The target is NLR family CARD domain-containing protein 3-like, from Montipora.

Target sequence: MLDYLHLSWNKIDAAGAESLSEALKVNTCLTTLELSGNEIGSAGAESLSEALKVNTCLTTLDLGENLIDAAGSECLCEALKVNTCLTTLDLGENLIDAAGAECLSEALKVNTCLTTLHLRKNEIGSTGAESLSEALKVNTCLTALDLQWNKIDAAGAESLSEALKVNTCLTT

Starting antibody Fv, with heavy chain (HC) and light chain (LC) each numbered sequentially: VH: EVQLVESGGGLVQPGGSLRLSCAASGFTFSKFYMHWVRQAPGKGLEWVASIDVGSGNTYYADSVKGRFTISADTSKNTAYLQMNSLRAEDTAVYYCARDSEELEGVDLFYYWGQGTLVTVSS VL: DIQMTQSPSSLSASVGDRVTITCRASQSSLSRLAWYQQKPGKAPKLLIYSVIKLASGVPSRFSGSRSGTDFTLTISSLQPEDFATYYCQQDDEGLFTFGQGTKVEIK

Predicted complex (target, then binder):
Amino acid sequence: MLDYLHLSWNKIDAAGAESLSEALKVNTCLTTLELSGNEIGSAGAESLSEALKVNTCLTTLDLGENLIDAAGSECLCEALKVNTCLTTLDLGENLIDAAGAECLSEALKVNTCLTTLHLRKNEIGSTGAESLSEALKVNTCLTALDLQWNKIDAAGAESLSEALKVNTCLTT
Amino acid sequence: EVQLVESGGGLVQPGGSLRLSCAASGFTFSKFYMHWVRQAPGKGLEWVASIDVGSGNTYYADSVKGRFTISADTSKNTAYLQMNSLRAEDTAVYYCARDSEELEGVDLFYYWGQGTLVTVSS
Amino acid sequence: DIQMTQSPSSLSASVGDRVTITCRASQSSLSRLAWYQQKPGKAPKLLIYSVIKLASGVPSRFSGSRSGTDFTLTISSLQPEDFATYYCQQDDEGLFTFGQGTKVEIK
Repeated sequence: MLDYLHLSWNKIDAAGAESLSEALKVNTCLTTLELSGNEIGSAGAESLSEALKVNTCLTTLDLGENLIDAAGSECLCEALKVNTCLTTLDLGENLIDAAGAECLSEALKVNTCLTTLHLRKNEIGSTGAESLSEALKVNTCLTALDLQWNKIDAAGAESLSEALKVNTCLTT
Repeated sequence: EVQLVESGGGLVQPGGSLRLSCAASGFTFSKFYMHWVRQAPGKGLEWVASIDVGSGNTYYADSVKGRFTISADTSKNTAYLQMNSLRAEDTAVYYCARDSEELEGVDLFYYWGQGTLVTVSS
Repeated sequence: DIQMTQSPSSLSASVGDRVTITCRASQSSLSRLAWYQQKPGKAPKLLIYSVIKLASGVPSRFSGSRSGTDFTLTISSLQPEDFATYYCQQDDEGLFTFGQGTKVEIK
């Protein structure tokens, strides 16, 4: 049975993501889905988020470089609040800003399964880093958070540093 | 209101020097990147240099490295472009620009001045 | 290091036409491409940032999209005030590159 599907660097758009989402709602075998470098967008992220709310098998989802903005991040956040299987989510090189980071922060405060979140090369800024810092003060599951190249300044770095003084789970 | 006013342009001979100023008002100068972008007559836009006013980090296009220096004086809310060893191909309108405050996670040419003309000719 | 190839260099169109302008990147991972409008004698004006995001006050007839390494500015129904030169611009960690421009003229 297929447990790994690698579709990175194709031209999968929101309609393609919707078709994959319908399959994910009933599939019980696939553990890894790589979709980086497609044209999924926030509408496609919404479709995949609906699948994540009911799928119990997928542990790794790569959505890097798919033009996902704050609206798509909000949809993914709602899924993360209820999903208990996903351990790795890659959202690198998307268009997630401070508002999107705030949504992810709210999800991280309640999610107990996600251990790895990649957000490199988004638009998070220092305000978004502050929101994520608040989540890190209470989250006990995340062990890796990648915030490289998000235009975080000294104020944002200070917020992250304060969160690290109380967080004992994050190792990278 | 954000305002950017360039000055210091003029006619200069090849090999000469000129310093451009960009007087800024309406914002906290040290929070932003400041940029210089030029446009030769009848040609397209070319980024020249940038400075993160807060950290002092500077960035230059290859075409001007070693000849141009960008700087900022926070006490005067003014960015500068020192242009040395000028060449005919440096002839252009020079714009200064600032990024957006509301969009912390991106660098953009959001506010623009009206430009100052530099002509390098014998 | 990233080069931007913008096409066409000019086009002629009528009011009401759908117009597309393409900017091709030499590398595939660009999330910070912007589009600017410039009218003669004026400074450029930001239209689109981060590939798809509309700048404040920009009409909704302007949109941006990406397919692979091709980035497209679309004007869904050209208006008289849209006759101008358009530039794409990318940002690679503080290094900026503009396309060569596309002049949109009255047919």

All structures and outcomes here are computed predictions, and none has been tested experimentally.

## Candidate 1: LC 32 and 50

The LC changes are R to Q at position 32 and S to H at position 50. R32, in CDR-L1, hydrogen-bonds to the target's N122 backbone, and S50, in CDR-L2, to its E123.

Evaluated for its predicted effect on binding, the pair is strongly unfavorable. No reliable bound arrangement emerges. Glutamine may lack arginine's reach, or histidine may crowd a spot suited to serine.

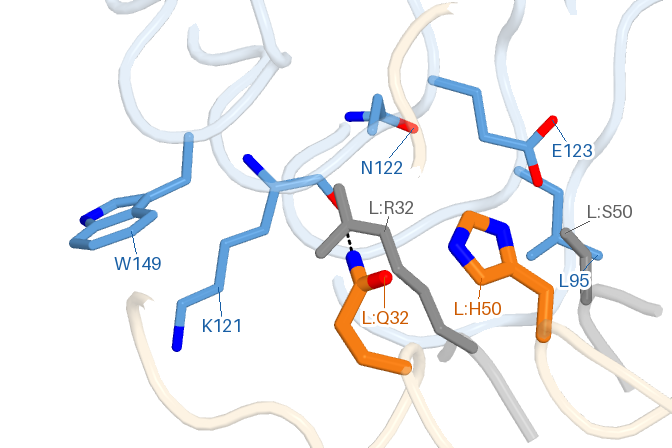
LC R32Q and S50H near target N122 and E123, with old side chains gray, new ones orange and target residues blue. Throughout, dashed lines are the polar contacts of just the one model drawn; the text counts only contacts that most of the models share.

## Candidate 2: LC 50 and 93

The LC takes S to P at position 50 and E to D at position 93. S50 bonds to target E123, while LC E93, in CDR-L3, rests against target W149.

The short version: likely much worse binding. The model cannot place the antibody with confidence. Proline has no hydroxyl to offer E123 and restricts the backbone, making it a plausible cause.

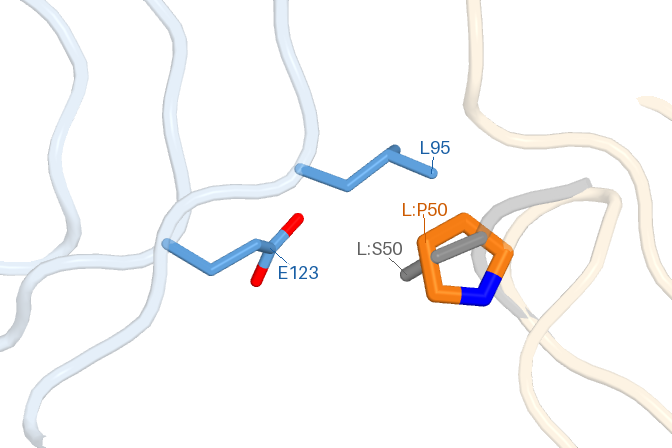
LC S50P near target L95 and E123.

## Candidate 3: LC 31, 51 and 94

The LC changes are S to T at position 31, V to I at position 51 and G to N at position 94. Only V51 has a steady contact, with target L67.

With these changes, predicted binding improves, and this becomes the running best. I51 keeps the L67 contact, LC N94 hydrogen-bonds to target K151, and T31 makes no lasting contact. The added bond or fuller hydrophobic packing could explain the gain.

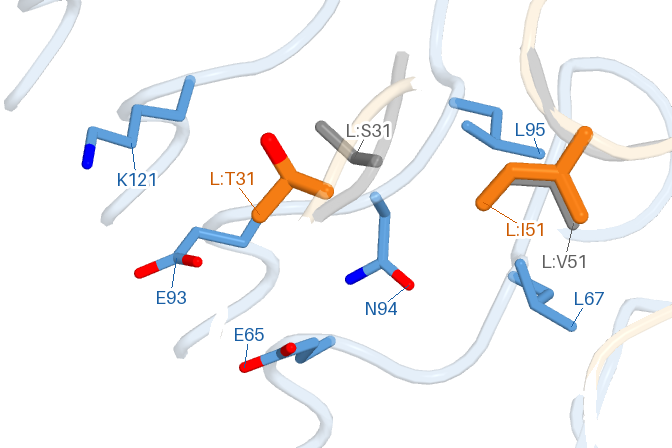
LC V51I and S31T near target E65, L67, E93 and L95.

## Candidate 4: HC 104 and 105, LC 52

CDR-H3 takes E to D at position 104 and G to M at position 105, and the LC takes I to V at position 52. E104 touches target G125 and hydrogen-bonds to T127. G105 skims target residues 122–125, N150 and K151, and I52 leans on target L95.

After these changes, the predicted affinity is far lower, and the binding geometry is uncertain. The shortened side chains may miss their partners, while methionine may not fit where glycine sits.

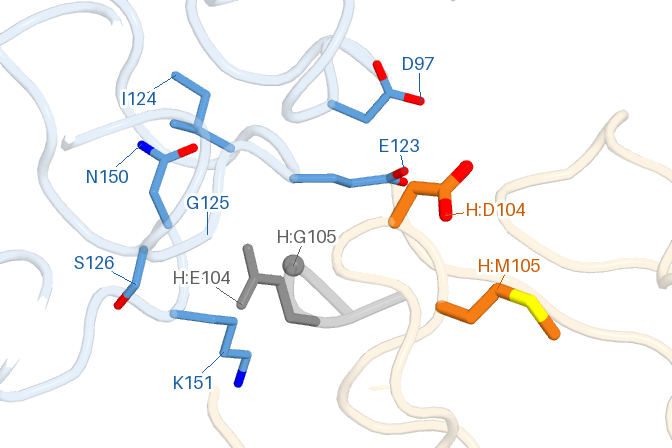
HC E104D and G105M, laid onto the earlier pose, near target E123, G125, S126 and K151.

## Candidate 5: LC 30, 51 and 53

The LC changes are L to K at position 30, I to M at position 51 and K to P at position 53. L30 grazes target E65, and I51 meets L67. K53 bonds to the target's L95 backbone and forms salt bridges with D97 and E123.

Built from the running best, this variant is predicted to be much the weaker binder. It finds no dependable pose. Losing the lysine that complements an acidic patch is a likely contributor.

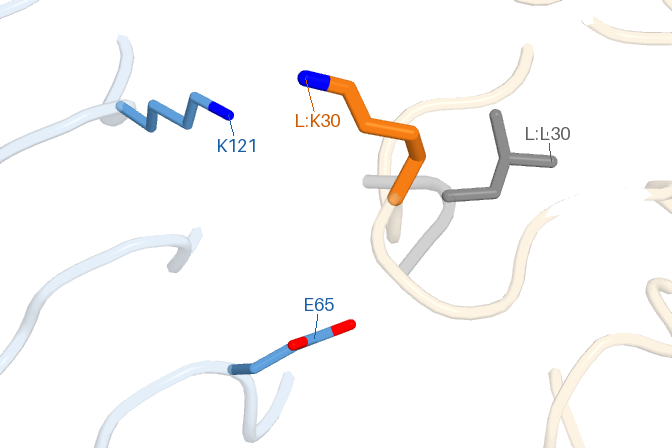
LC L30K, laid onto the earlier pose, near target E65 and K121.

## Candidate 6: HC 34, LC 93

This candidate has M to S at HC position 34 and E to D at LC position 93. M34, in CDR-H1, has no steady target contact, and LC E93 now only brushes target K121 and W149.

The predicted effect on binding is favorable, and both changes join the running best. D93 settles against W149, while S34 still makes no steady contact. LC R32 trades target contacts at N94, K121 and E123 for backbone bonds to N122 and W149, near the positive K151. The shorter acid may permit this shift. Its presence here also points toward proline as the problem in candidate 2.

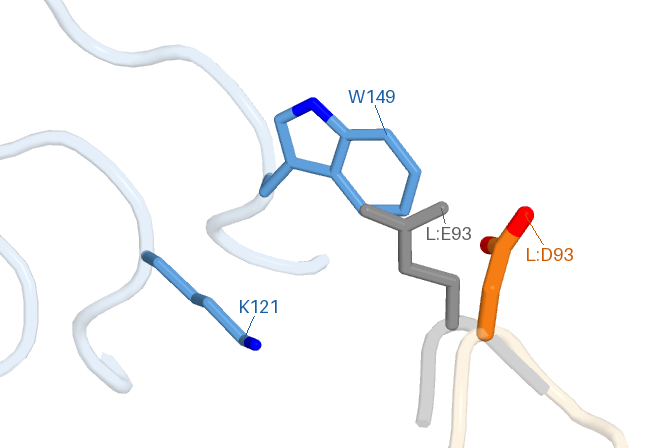
LC E93D near target K121 and W149.

## Candidate 7: HC 107, LC 50 and 52

The changes are D to E at HC position 107, S to V at LC position 50 and I to D at LC position 52. On the target, D107 forms a salt bridge with K151, S50 bonds to E123 and I52 contacts L95.

In short, expect much worse binding. No convincing complex forms in the model. The LC changes probably mismatch the surface, putting a nonpolar group beside an acid and a charge against leucine.

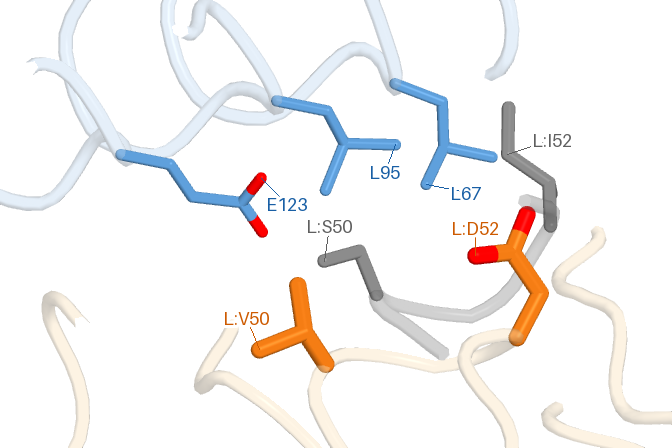
LC S50V and I52D near target L67, L95 and E123.

## Candidate 8: HC 105 and 106

The HC takes G to R at position 105 and V to L at position 106. G105 lies lightly along the target, and V106 presses against its E123.

With this pair, predicted binding weakens sharply. R105 gains a salt bridge with E123, but L106 moves to target K151, and HC D107 loses its packing there. The extra bulk seems to disturb CDR-H3 more than the new charge pair helps.

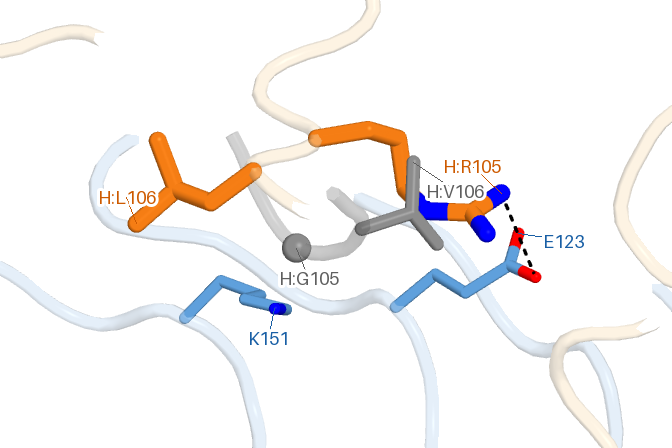
HC G105R and V106L near target E123 and K151, with the old binder laid onto the new pose.

## Candidate 9: LC 51 and 94

The LC changes are I to Y at position 51 and N to L at position 94. I51 sits against target L67, and LC N94 bonds to target K151.

After these changes, the expected affinity is much lower. The pose is unresolved. Tyrosine may be too large beside L67, and leucine cannot replace asparagine's hydrogen bond.

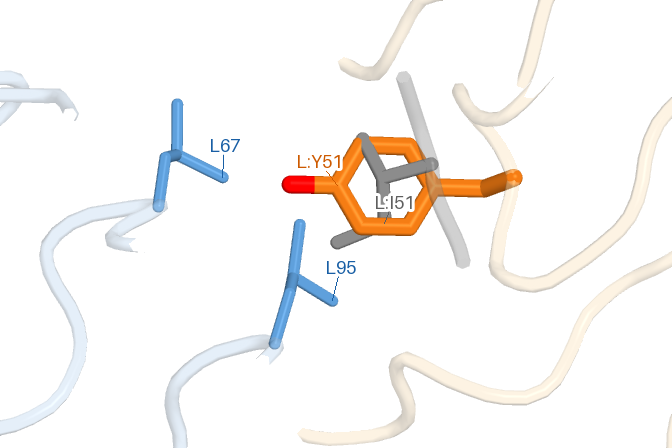
LC I51Y near target L67 and L95.

## Candidate 10: HC 107, LC 50

Here the changes are D to W at HC position 107 and S to Y at LC position 50. The old residues pair with target K151 and E123, respectively.

Against the running best, this variant is modelled as a far weaker binder, with no trustworthy placement. Both changes put large rings where compact polar groups meet charges, so crowding and a lost salt bridge are plausible causes.

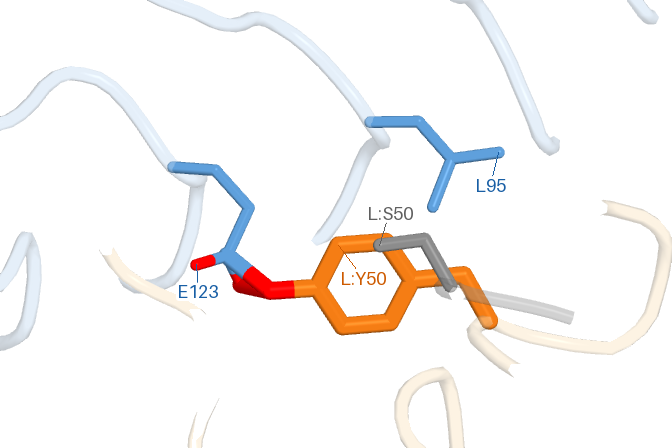
LC S50Y near target L95 and E123.

## Candidate 11: HC 106, LC 28 and 30

The changes are V to R at HC position 106, S to M at LC position 28 and L to W at LC position 30. V106 contacts target E123. Both LC residues graze target E65, and S28 also brushes W9.

The computed effect on binding is unfavorable. R106 forms a salt bridge with E123, M28 meets W9, and W30 covers target E65 and E93. However, LC T31 loses a contact it has acquired with target E93, and LC R32 loses its W149 bond. The added bulk may displace CDR-L1.

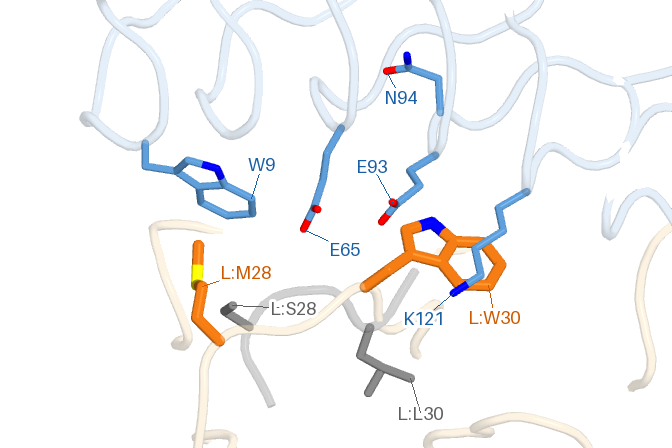
LC L30W and S28M near target W9, E65 and E93.

## Candidate 12: LC 32 and 93

The LC takes R to V at position 32 and D to H at position 93. R32 bonds to the target's N122 and W149 backbones and lies against K151, while D93 touches W149.

The short version: likely worse binding. H93 keeps the W149 contact, but V32 has no steady partner, and LC T31 leaves target E93. Arginine's backbone bonds appear to be worth its closeness to a like charge.

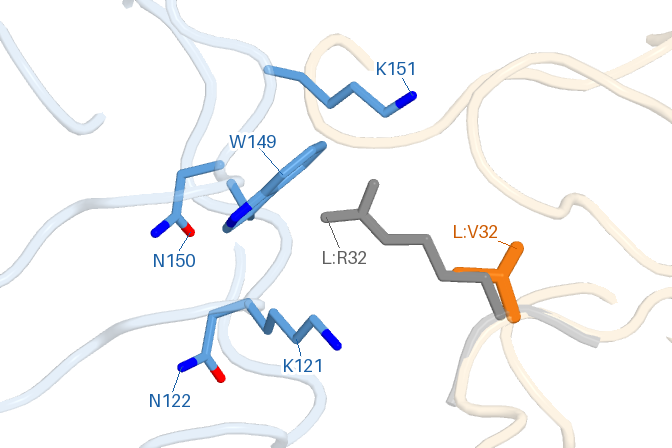
LC R32V near target N122, W149 and K151.

## Candidate 13: HC 105, LC 32

The changes are G to E at HC position 105 and R to E at LC position 32. G105 skirts target E123 and K151, and R32 bonds to the N122 and W149 backbones.

With these changes, predicted binding weakens greatly, and no clear pose remains. Glutamate cannot donate arginine's hydrogen bonds, and either new acid could repel target E123.

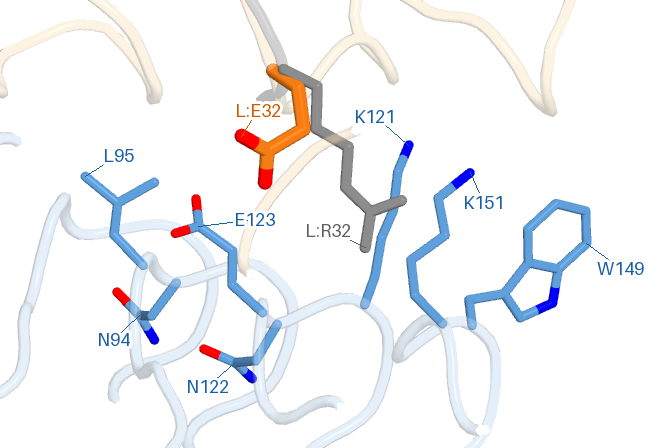
LC R32E, laid onto the earlier pose, near target N122, E123, W149 and K151.

## Candidate 14: HC 105 and 107

The HC takes G to H at position 105 and D to Q at position 107. G105 has only glancing contacts, while D107 forms its salt bridge with target K151.

After these changes, the modelled affinity is far lower. H105 lies against target E123 and G125, and Q107 holds K151 by a hydrogen bond instead. HC E104 loses its bonds to target S126 and T127, again suggesting that bulk at position 105 shifts the loop.

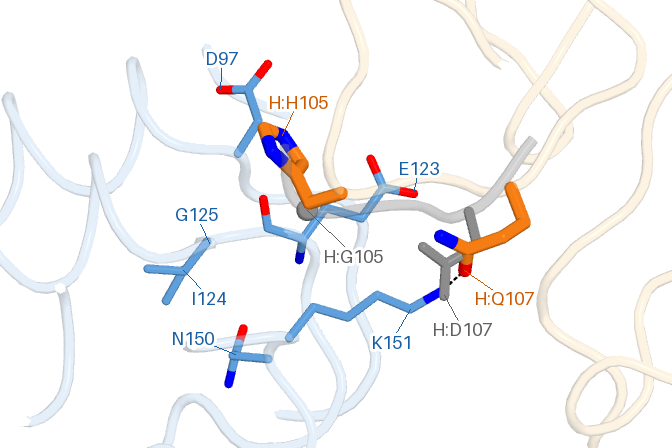
HC G105H and D107Q near target E123, G125 and K151.

## Candidate 15: HC 33, LC 91

The changes are Y to K at HC position 33 and D to E at LC position 91. Y33 has no steady target contact, and D91 forms a salt bridge with target K151.

Built from the running best, this variant is predicted to be the stronger binder, and both changes are kept. E91 preserves the salt bridge, perhaps with better reach. K33 brings a positive charge near K151, so the contacts do not readily explain the gain.

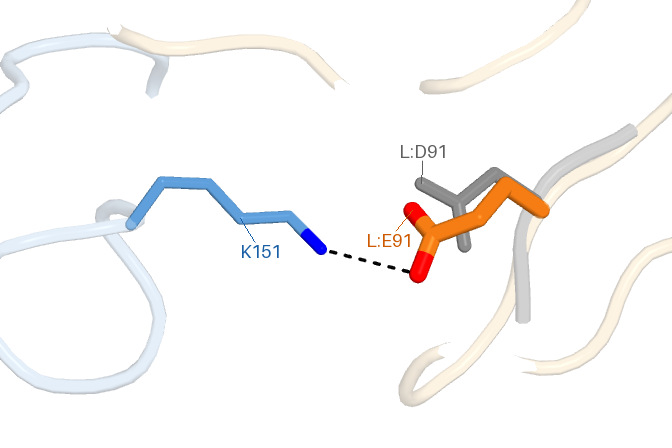
LC D91E near target K151.

## What the predictions favor

The overall best is candidate 15, which carries the changes from candidates 3 and 6 and is predicted to bind far better than the start.

Final sequence: VH: EVQLVESGGGLVQPGGSLRLSCAASGFTFSKFKSHWVRQAPGKGLEWVASIDVGSGNTYYADSVKGRFTISADTSKNTAYLQMNSLRAEDTAVYYCARDSEELEGVDLFYYWGQGTLVTVSS VL: DIQMTQSPSSLSASVGDRVTITCRASQSSLTRLAWYQQKPGKAPKLLIYSIIKLASGVPSRFSGSRSGTDFTLTISSLQPEDFATYYCQQEDDNLFTFGQGTKVEIK

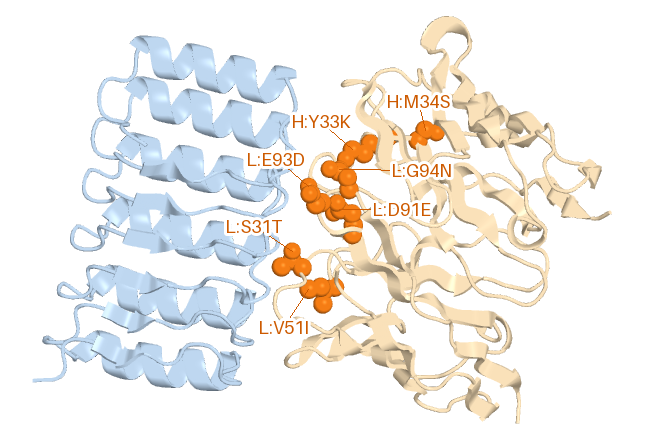
The final complex, with the target pale blue, the binder pale orange and side chains that differ from the start as orange spheres.

Because changes come in groups, each positional preference is an inference. The predictions favor acids at HC 107 and LC 91 around target K151, and a long hydrogen-bond donor, arginine, at LC 32 for the N122 and W149 backbones. Target E123 suits a small hydroxyl at LC 50, lysine at LC 53 and a compact valine at HC 106. Its L67 and L95 suit branched hydrophobic residues, with isoleucine favored at LC 51 and 52.

HC E104 holds target T127, with glycine preferred beside it at HC 105. The LC framework residues R66 and S67, never varied, supply polar contacts to target N38, E65 and E39.

The predictions favor modest adjustments around these anchors. They argue against bulk at HC 105 and 106 or LC 30 and 50, proline in CDR-L2, and new contacts gained at the cost of established hydrogen bonds.